# Side-chain recognition between a minibinder and a bacterial HD domain-containing protein

The target was a bacterial HD domain-containing protein.

Target sequence: MKTKQIYEEYMIPKNLQEHMLRVAALAEVLLENWTKGNIDKSEIIKACLFHDIAKPITFDPVKQLQYGMSYKDIERLKQLQERLKTKYGIVEHDVSVAICKEIGLSEAAVNIVSLSEWANIPRLLEENNLNSLVEIYCDMRIGPKGILSLKARLLDLERRVPSKNHEIYFSNGNLLEEKIKNNVQIDVNSITDQQINSSFQDLLDFIF

Starting minibinder sequence: MKIEDFLKLSVDEQKKVVVQYLDAGVSNEDERRIFAAVMGFYYGEDDGISLPASVIRSEILEMDDEEFNQKIEKLRKELE

Predicted complex (target, then binder):
């Protein structure tokens, strides 16, 4: 199945499709410029493409009508939500991992998705788990409208999440970015939305 | 769940309910208001993509009980 068909089957809205495509495209740019050995380029890209595939189970169907979803698609969404929640449970992240297995991603790619939570950054740094670190870094760098600096994303988190822990989030994010910078032969802040967007069609046409 | 039922729960149970809303979504206006009281924004109205669930979950569960109670005090006043 192509990426595009999988996104359609799981009812991924256009903005979330674009987010996952941008995350994967950024990963492609980093991995094409990767200077050290032993990184699972293909599996990272696959993990990026599907890391949020279960997000629709969290949608409020009534709200989707307000966003322009047809009544027919609302019923399809409800049926999809019921099927996935009954089969895999209600926790979005666990359901995303389960869907990645269902669509035939390798154990390696599934493991990257499973570990791809920002709270795991300290553990992943200690373990030197570069595959999951790349996925998380790319997810951090992609905002709703495109690529952002790590600093801009962390400031956005600080503004929107009331926490006493923002210094820790900045420290972990900076350590992660330094790890990525030490492994690539490009300026990570020179990557543009145009570079990222140029990959969308090829990524949508990927066959799994 | 209704706000009045939520307010009868212990703090630990209230935190778990908010985490359940984070992980599974919200279904009605009461649930949206409960989530927003704790987080400072409505679920799904922050463009959703930019906030990491794992960080938010930890922030809710690790929040000191006094701080948590202060955030939900607004809901208590709205019922009066």
């Amino acid at each position: 199945m192509k990426t595009k068909q999988i996104y359609e089957e799981y009812m991924i809205p256009k903005n979330l499709q674009e987010h996952m495509l941008r995350v994967a495209a950024l990963a492609e740019v980093l991995l094409e410029n990767w200077t050290k050995g032993n990184i699972d380029k293909s599996e990272i890209i696959k993990a990026c493409l599907f890391h949020d595939i279960a997000k629709p189970i969290t949608f409020d169907p009534v709200k989707q009508l307000q966003y322009g979803m047809s009544y027919k698609d609302i019923e399809r969404l409800k049926q999809l939500q019921e099927r996935l929640k009954t089969k895999y449970g209600i926790v979005e992240h666990d359901v995303s991992v389960a869907i990645c297995k269902e669509i035939g991603l390798s154990e390696a790619a599934v493991n990257i998705v499973s570990l791809s939570e920002w709270a795991n950054i300290p553990r992943l740094l200690e373990e030197n788990n570069l595959n999951s670190l790349v996925e998380i870094y790319c997810d951090m760098r992609i905002g709703p409208k495109g690529i952002l600096s790590l600093k801009a994303r962390l400031l956005d988190l600080e503004r929107r999440v009331p926490s006493k822990n923002h210094e820790i989030y900045f420290s972990n994010g900076n350590l992660l970015e330094e790890k990525i910078k030490n492994n690539v032969q490009i300026d990570v802040n020179s990557i543009t939305d145009q570079q990222i967007n140029s990959s969308f069609q090829d990524l949508l046409d990927f066959i799994f | 769940m209704k706000i009045e039922d939520f307010l009868k729960l212990s703090v630990d149970e209230q935190k778990k309910v908010v985490v359940q809303y984070l992980d599974a979504g919200v279904s009605n206006e009461d649930e949206r208001r409960i989530f927003a009281a704790v987080m400072g924004f409505y679920y799904g109205e922050d463009d959703g993509i930019s906030l990491p669930a794992s960080v938010i979950r930890s922030e809710i569960l690790e929040m000191d009980d006094e701080e948590f109670n202060q955030k939900i005090e607004k809901l208590r006043k709205e019922l009066e």

All structures and binding effects described here came from computation, and none was measured.

## Helix 2 and the outlying contacts

The first candidate carried A24T in binder helix 2, where the alanine rested against target I90. The mutation was predicted to be severely damaging, and no reliable binding arrangement emerged. Threonine branches close to the backbone and is less suited to a helix than alanine, so it may have crowded the contact or disturbed the helix.

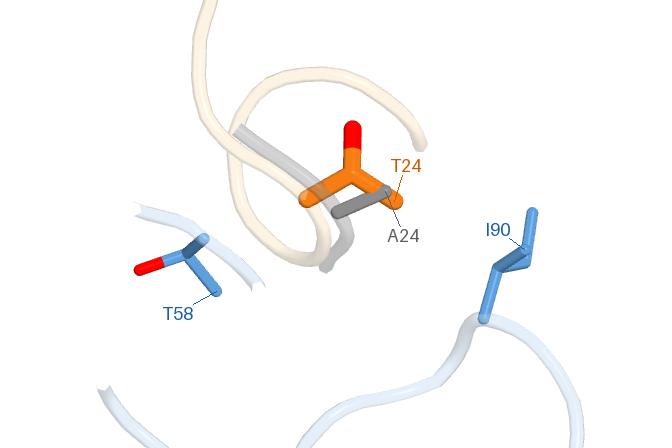
A24T overlaid on the earlier design's pose near target T58 and I90, with the old side chain gray, the new one orange and target residues blue. Throughout, dashed lines are the polar contacts of just the one model drawn; a bond that most other predictions lack is treated as absent in the text.

E62I replaced a glutamate in binder helix 4 that only grazed target N165. The prediction was of heavy damage, with the binder's placement left uncertain. Isoleucine could be a poor fit beside a polar amide, but so faint a contact did not explain the size of the loss.

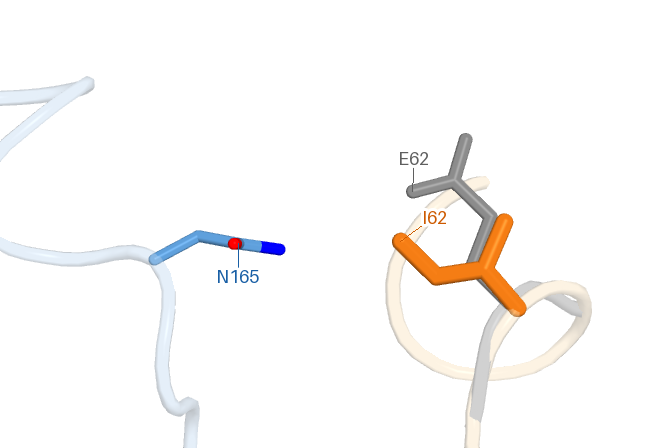
E62I overlaid on the earlier design's pose, with target N165.

D23Y and M39Y were tried together. Binder D23 lay against target V91 and shared a backbone hydrogen bond with E92, while binder M39 brushed target R160, V161 and P162. The pair was predicted to be highly damaging and yielded no dependable complex. Either aromatic ring might have been too bulky, and their effects could not be separated.

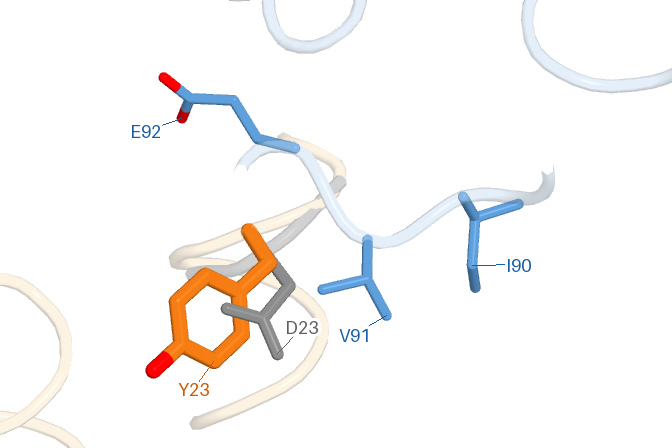
D23Y overlaid on the earlier design's pose, with target I90, V91 and E92.

The next candidate combined A24S, at the contact with target I90, and R57M, which removed a binder arginine that formed a salt bridge with target E117. Severe damage was predicted, and the model settled on no clear orientation. Methionine cannot keep a salt bridge, and serine, like threonine, would bring a hydroxyl toward a nonpolar neighbor. Either could have contributed.

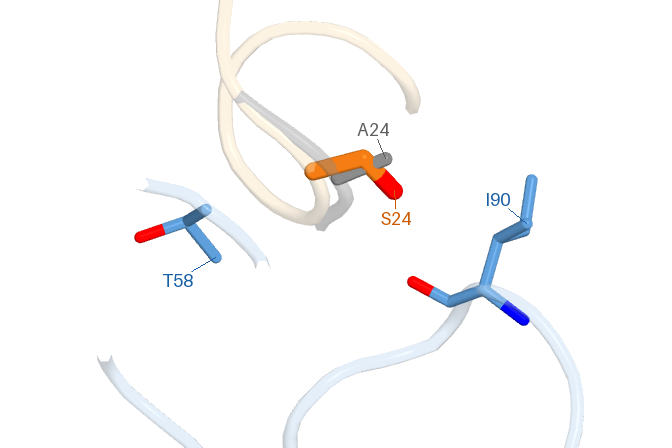
A24S overlaid on the earlier design's pose, with target T58 and I90.

Q20N shortened a binder side chain that leaned on target I90. It came with S50A, at a binder serine that hydrogen-bonded to target R160 and, through a backbone interaction, to R153. This combination was predicted to be plainly damaging, and its geometry was uncertain. Shorter reach, the missing hydroxyl or both may have been responsible.

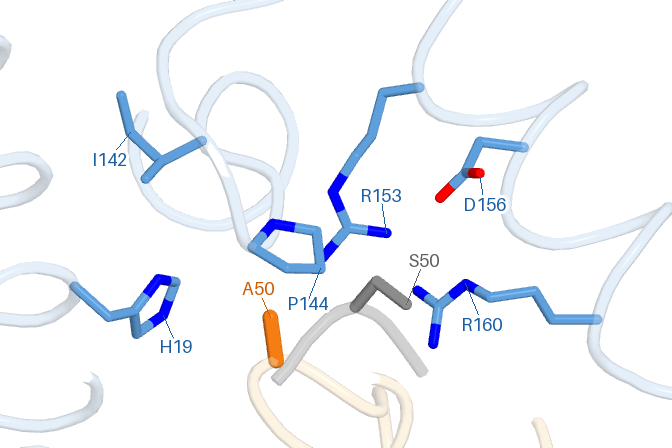
S50A with target H19, I142, P144, R153, D156 and R160.

S27K lengthened a binder loop residue that had only fleeting contact with target D60. It proved very damaging in the prediction, which offered no trustworthy placement. Although lysine beside aspartate looks complementary, a flexible, exposed charge often gains little, and the contacts gave no clear cause for the loss. The starting sequence remained the best design so far.

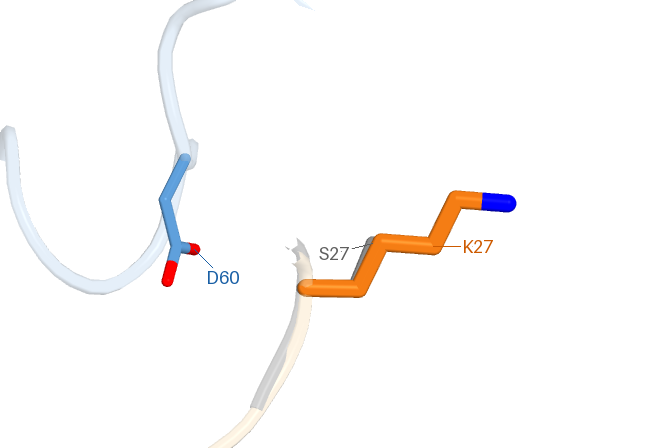
S27K overlaid on the earlier design's pose, with target D60.

## Position 52 and the flanking loops and helices

P52L changed a proline in binder helix 4 that sat against target W118. The mutation was predicted to be clearly advantageous, and this candidate became the best design so far. Leucine kept the W118 contact and also reached target M140 and L157.

The binder shifted as well. Its L51 gained contact with target E117 and W118, including a backbone hydrogen bond to W118. Binder I49 left target L16 and H19, and binder S54 lost its hydrogen bond to the W118 backbone. The larger hydrocarbon side chain probably filled the nonpolar patch better, and the new seating of the helix may have added to the gain.

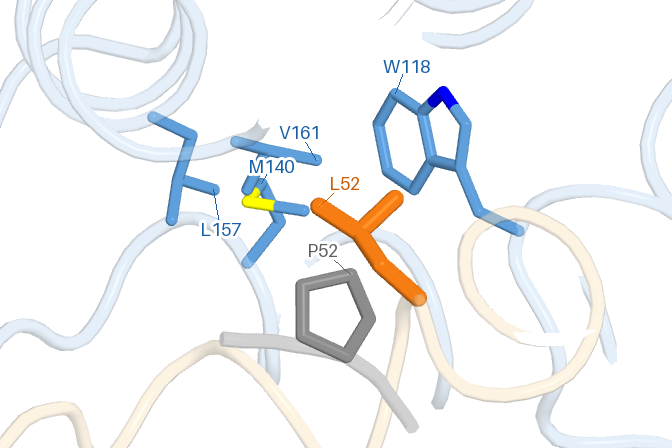
P52L with target W118, M140, L157 and V161.

On this new background, G25M added a side chain to a binder loop glycine that just reached target T58. The result was predicted to be strongly damaging, with no well-defined complex. Glycine permits backbone angles that other residues resist, and the loop may have needed that freedom or lacked room for methionine.

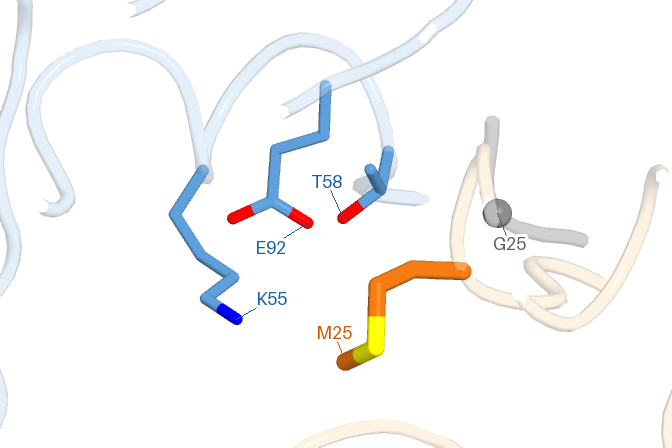
G25M with target K55, T58 and E92.

D23E lengthened the binder aspartate beside target V91 and E92, while L52G removed the side chain touching target W118, M140 and L157. Together they were predicted to be severely damaging, and the binding mode became uncertain. Glycine would empty the nonpolar contact and loosen the helix, making it a plausible cause, but D23E could not be cleared.

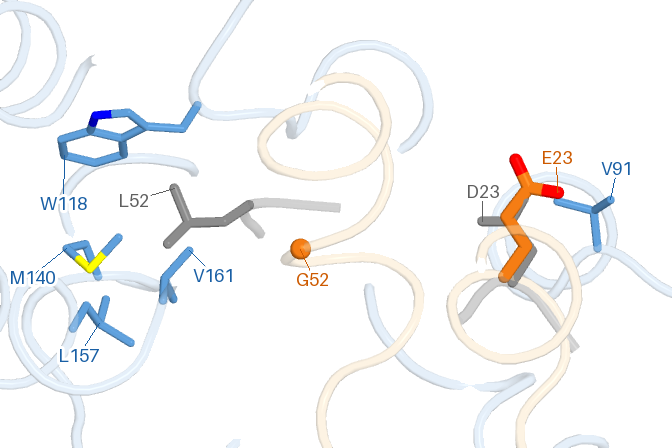
D23E and L52G overlaid on the earlier design's pose, with target V91, W118, M140, L157 and V161.

E67R reversed a charge in binder helix 5, where the glutamate lightly touched target K164. Heavy damage was predicted, and no convincing arrangement was found. Arginine would face another positive charge, so repulsion was a reasonable explanation.

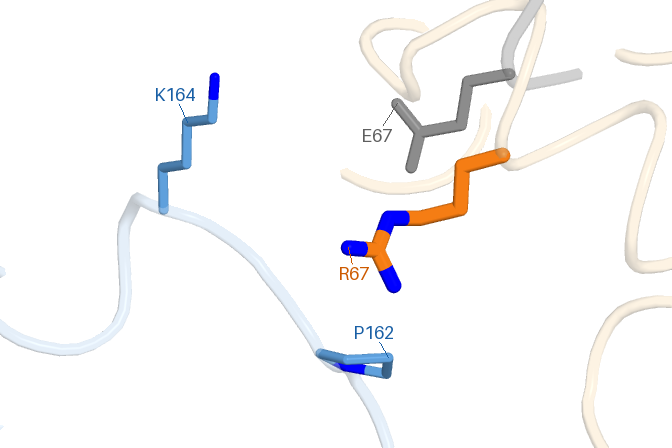
E67R with target P162 and K164.

G25E put an acid in place of the binder glycine at the edge of target T58. The mutation was predicted to be highly damaging and left the binder without a credible placement. Since nonpolar methionine and charged glutamate fared alike, the problem was more likely space or backbone shape than polarity.

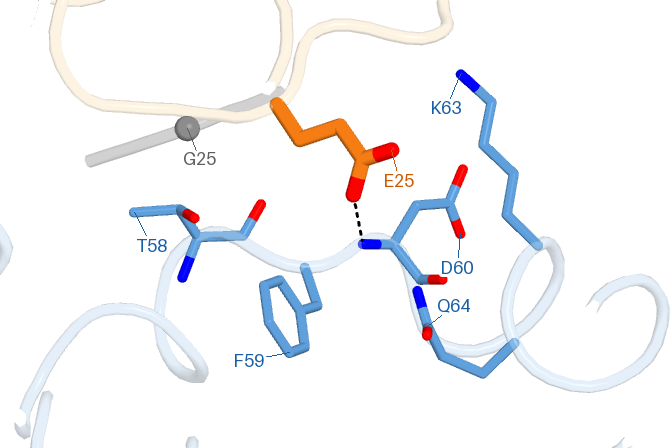
G25E with target T58, F59, D60, K63 and Q64.

Y43R replaced a binder loop tyrosine that both rested on target T58 and hydrogen-bonded to it. The prediction was plainly damaging, and the new contacts could not be established. Arginine can donate hydrogen bonds, but it may have been a poor substitute for the firm aromatic ring. The P52L design stayed ahead.

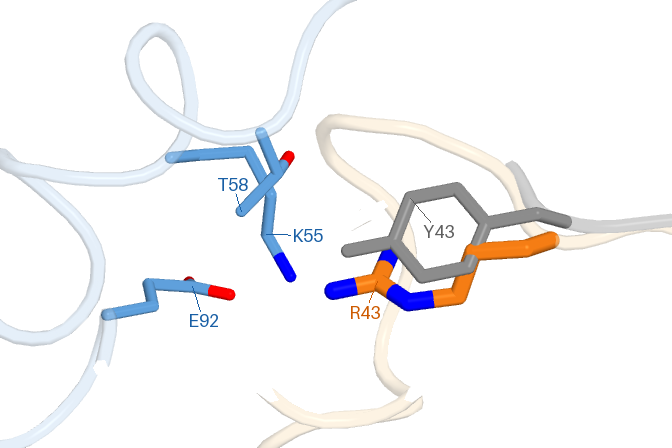
Y43R overlaid on the earlier design's pose, with target K55, T58 and E92.

## Helix 4 and the loop leading into it

I49T and V55D made binder helix 4 more polar. In the best design so far, I49 only skimmed target V161, and V55 lay against target A119 and Y169. The pair was predicted to be greatly advantageous, and both mutations were carried forward.

Each new residue kept essentially the contacts of the old one. Elsewhere, binder E59 lost a hydrogen bond to target Y169 and gained one to the K164 backbone, while binder I56 drew away from target V161. Removing partly exposed hydrocarbon or subtly reseating the helix may have helped, but these small changes did not account for so large a gain, and neither mutation could be credited alone.

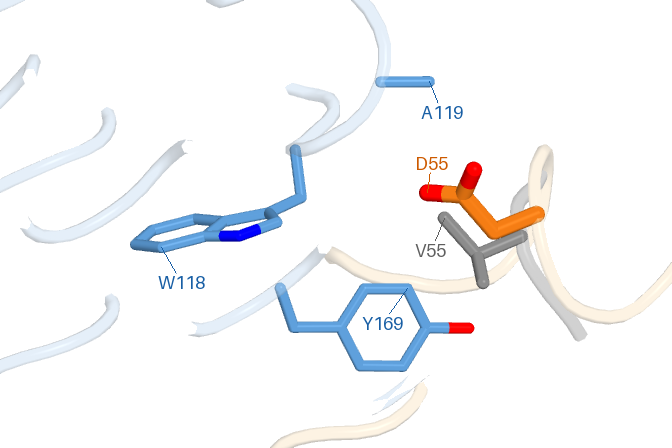
V55D with target W118, A119 and Y169.

The following candidate paired L51P with D55E. Binder L51 now touched target E117, D139 and M140 and shared a backbone hydrogen bond with W118, while binder D55 met target A119 and Y169. Predictions marked the pair as severely damaging, with no reliable bound structure. Proline lacks an amide hydrogen and restricts the backbone, so it could have disrupted the bond to W118. The longer glutamate may also have fitted poorly.

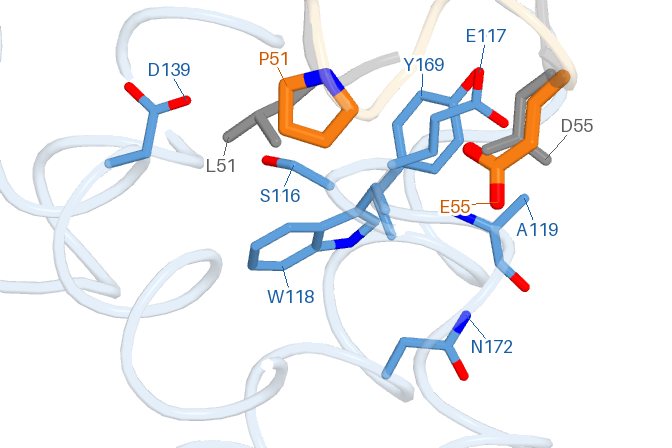
L51P and D55E with target S116, E117, W118, A119, D139, Y169 and N172.

A53R extended a binder alanine that had no consistent partner on the target. It was predicted to be clearly advantageous and joined the best design so far. The arginine formed a salt bridge with target E117, hydrogen-bonded to H93 and the S116 backbone, and lay along H93 and E117. Its length and its positively charged, hydrogen-donating tip apparently suited a cluster of acceptors that alanine could not reach.

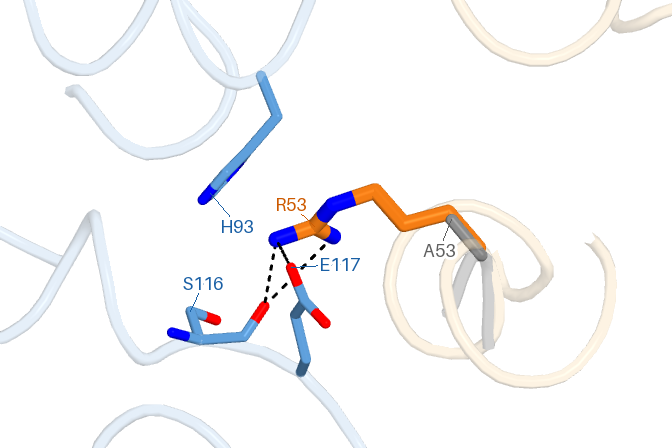
A53R with target H93, S116 and E117.

D47S removed a charge from the binder loop. The aspartate touched target P144 and formed salt bridges with R153 and R160, but also sat near the like-charged D156. The mutation was predicted to be tolerated, with no appreciable change, and it was not kept. Serine made only glancing contact with target H19 and R153. Relief from repulsion may have offset the lost attraction, or the salt bridges may have been worth little in competition with water.

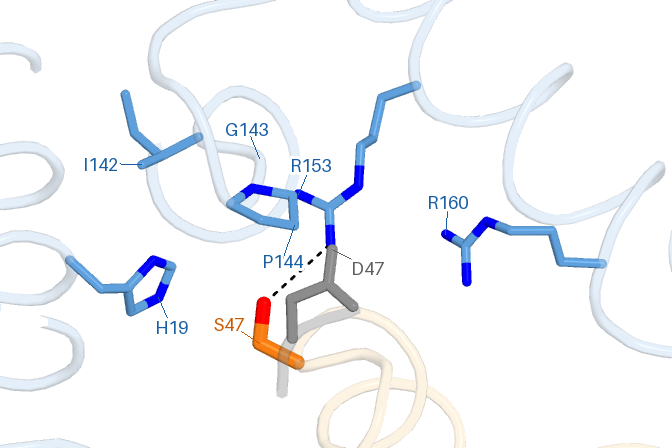
D47S with target H19, I142, G143, P144, R153 and R160.

L51F enlarged the binder leucine that met target E117, D139 and M140 and was backbone-bonded to W118. Alongside it, E59Q neutralized a binder glutamate that lay against target S163 and hydrogen-bonded to it and to the K164 backbone. The combination was predicted to be plainly damaging and was dropped.

Phenylalanine kept the W118 bond and the D139 and M140 contacts, but exchanged E117 for R153. Glutamine kept the glutamate's contacts and added a hydrogen bond to target Y169. Binder F41 gained contact with target P162, binder S54 gained a backbone hydrogen bond with E117, and binder D55 bonded to N165 while leaving A119. Added contacts thus did not ensure a better prediction. An awkward ring or the loss of negative charge near target K164 might have outweighed them.

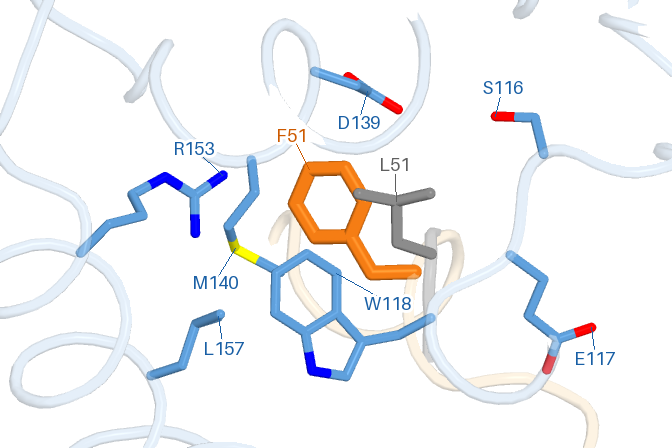
L51F with target S116, E117, W118, D139, M140, R153 and L157.

T49L restored a hydrocarbon side chain at a binder position that only brushed target L157 and V161. The prediction was essentially unchanged, so the mutation counted as tolerated, and threonine was retained. Leucine found no lasting target contact. This suggested that position 49 contributed little directly and hinted that V55D mattered more in the earlier pair, although it was never tested alone.

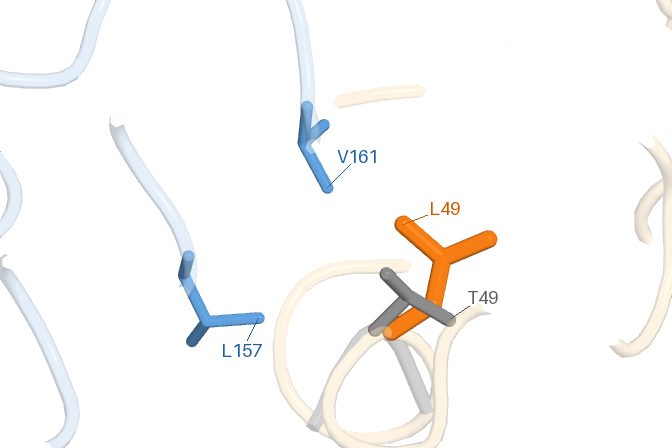
T49L with target L157 and V161.

## The whole interface

The best design overall carried I49T, P52L, A53R and V55D. It was predicted to be far better than the starting design, and its interface was modelled with confidence.

Final sequence: MKIEDFLKLSVDEQKKVVVQYLDAGVSNEDERRIFAAVMGFYYGEDDGTSLLRSDIRSEILEMDDEEFNQKIEKLRKELE

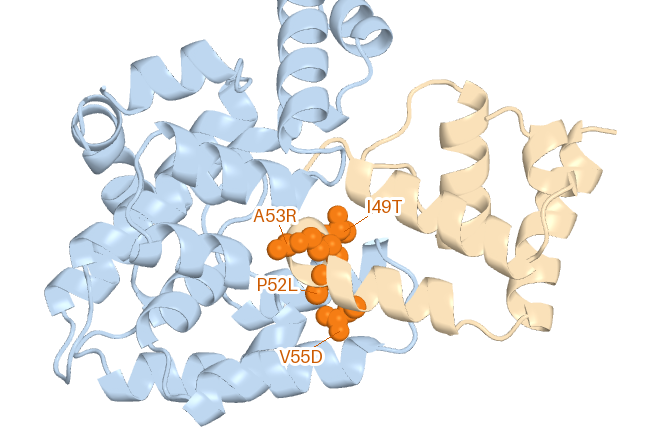
The final complex, with the target pale blue, the binder pale orange and the side chains that differ from the start as orange spheres.

The predictions favored an interface centered on binder helix 4. Position 52 suited a sizeable nonpolar side chain, with leucine finally resting against target W118 and Y169. Position 53 suited a long, positive hydrogen-bond donor reaching target H93, S116 and E117. Aspartate at 55, beside target A119 and Y169, was favored in combination with threonine at 49. The safest choices nearby were leucine at 51, with its backbone bond to target W118, and glutamate at 59, near target S163 and K164, although both were changed only in pairs.

Around this center, the predictions favored keeping binder A24 small and nonpolar against target I90, glycine at 25, the tyrosine at 43 against target T58, and the acid at 67, which ended in a salt bridge with target K164. Binder Q20 and D23 continued to meet target I90, V91 and E92, while positions 47 and 49 allowed some variation.

The changes to avoid, by these predictions, were added bulk at binder positions 24 and 25, lysine at 27, isoleucine at 62 and arginine at 43 or 67. Proline at 51 and glycine at 52 were also suspect, on the evidence of paired mutations. Even lightly touching positions could be costly to change, while the gains came from helix 4, around target E117 and W118.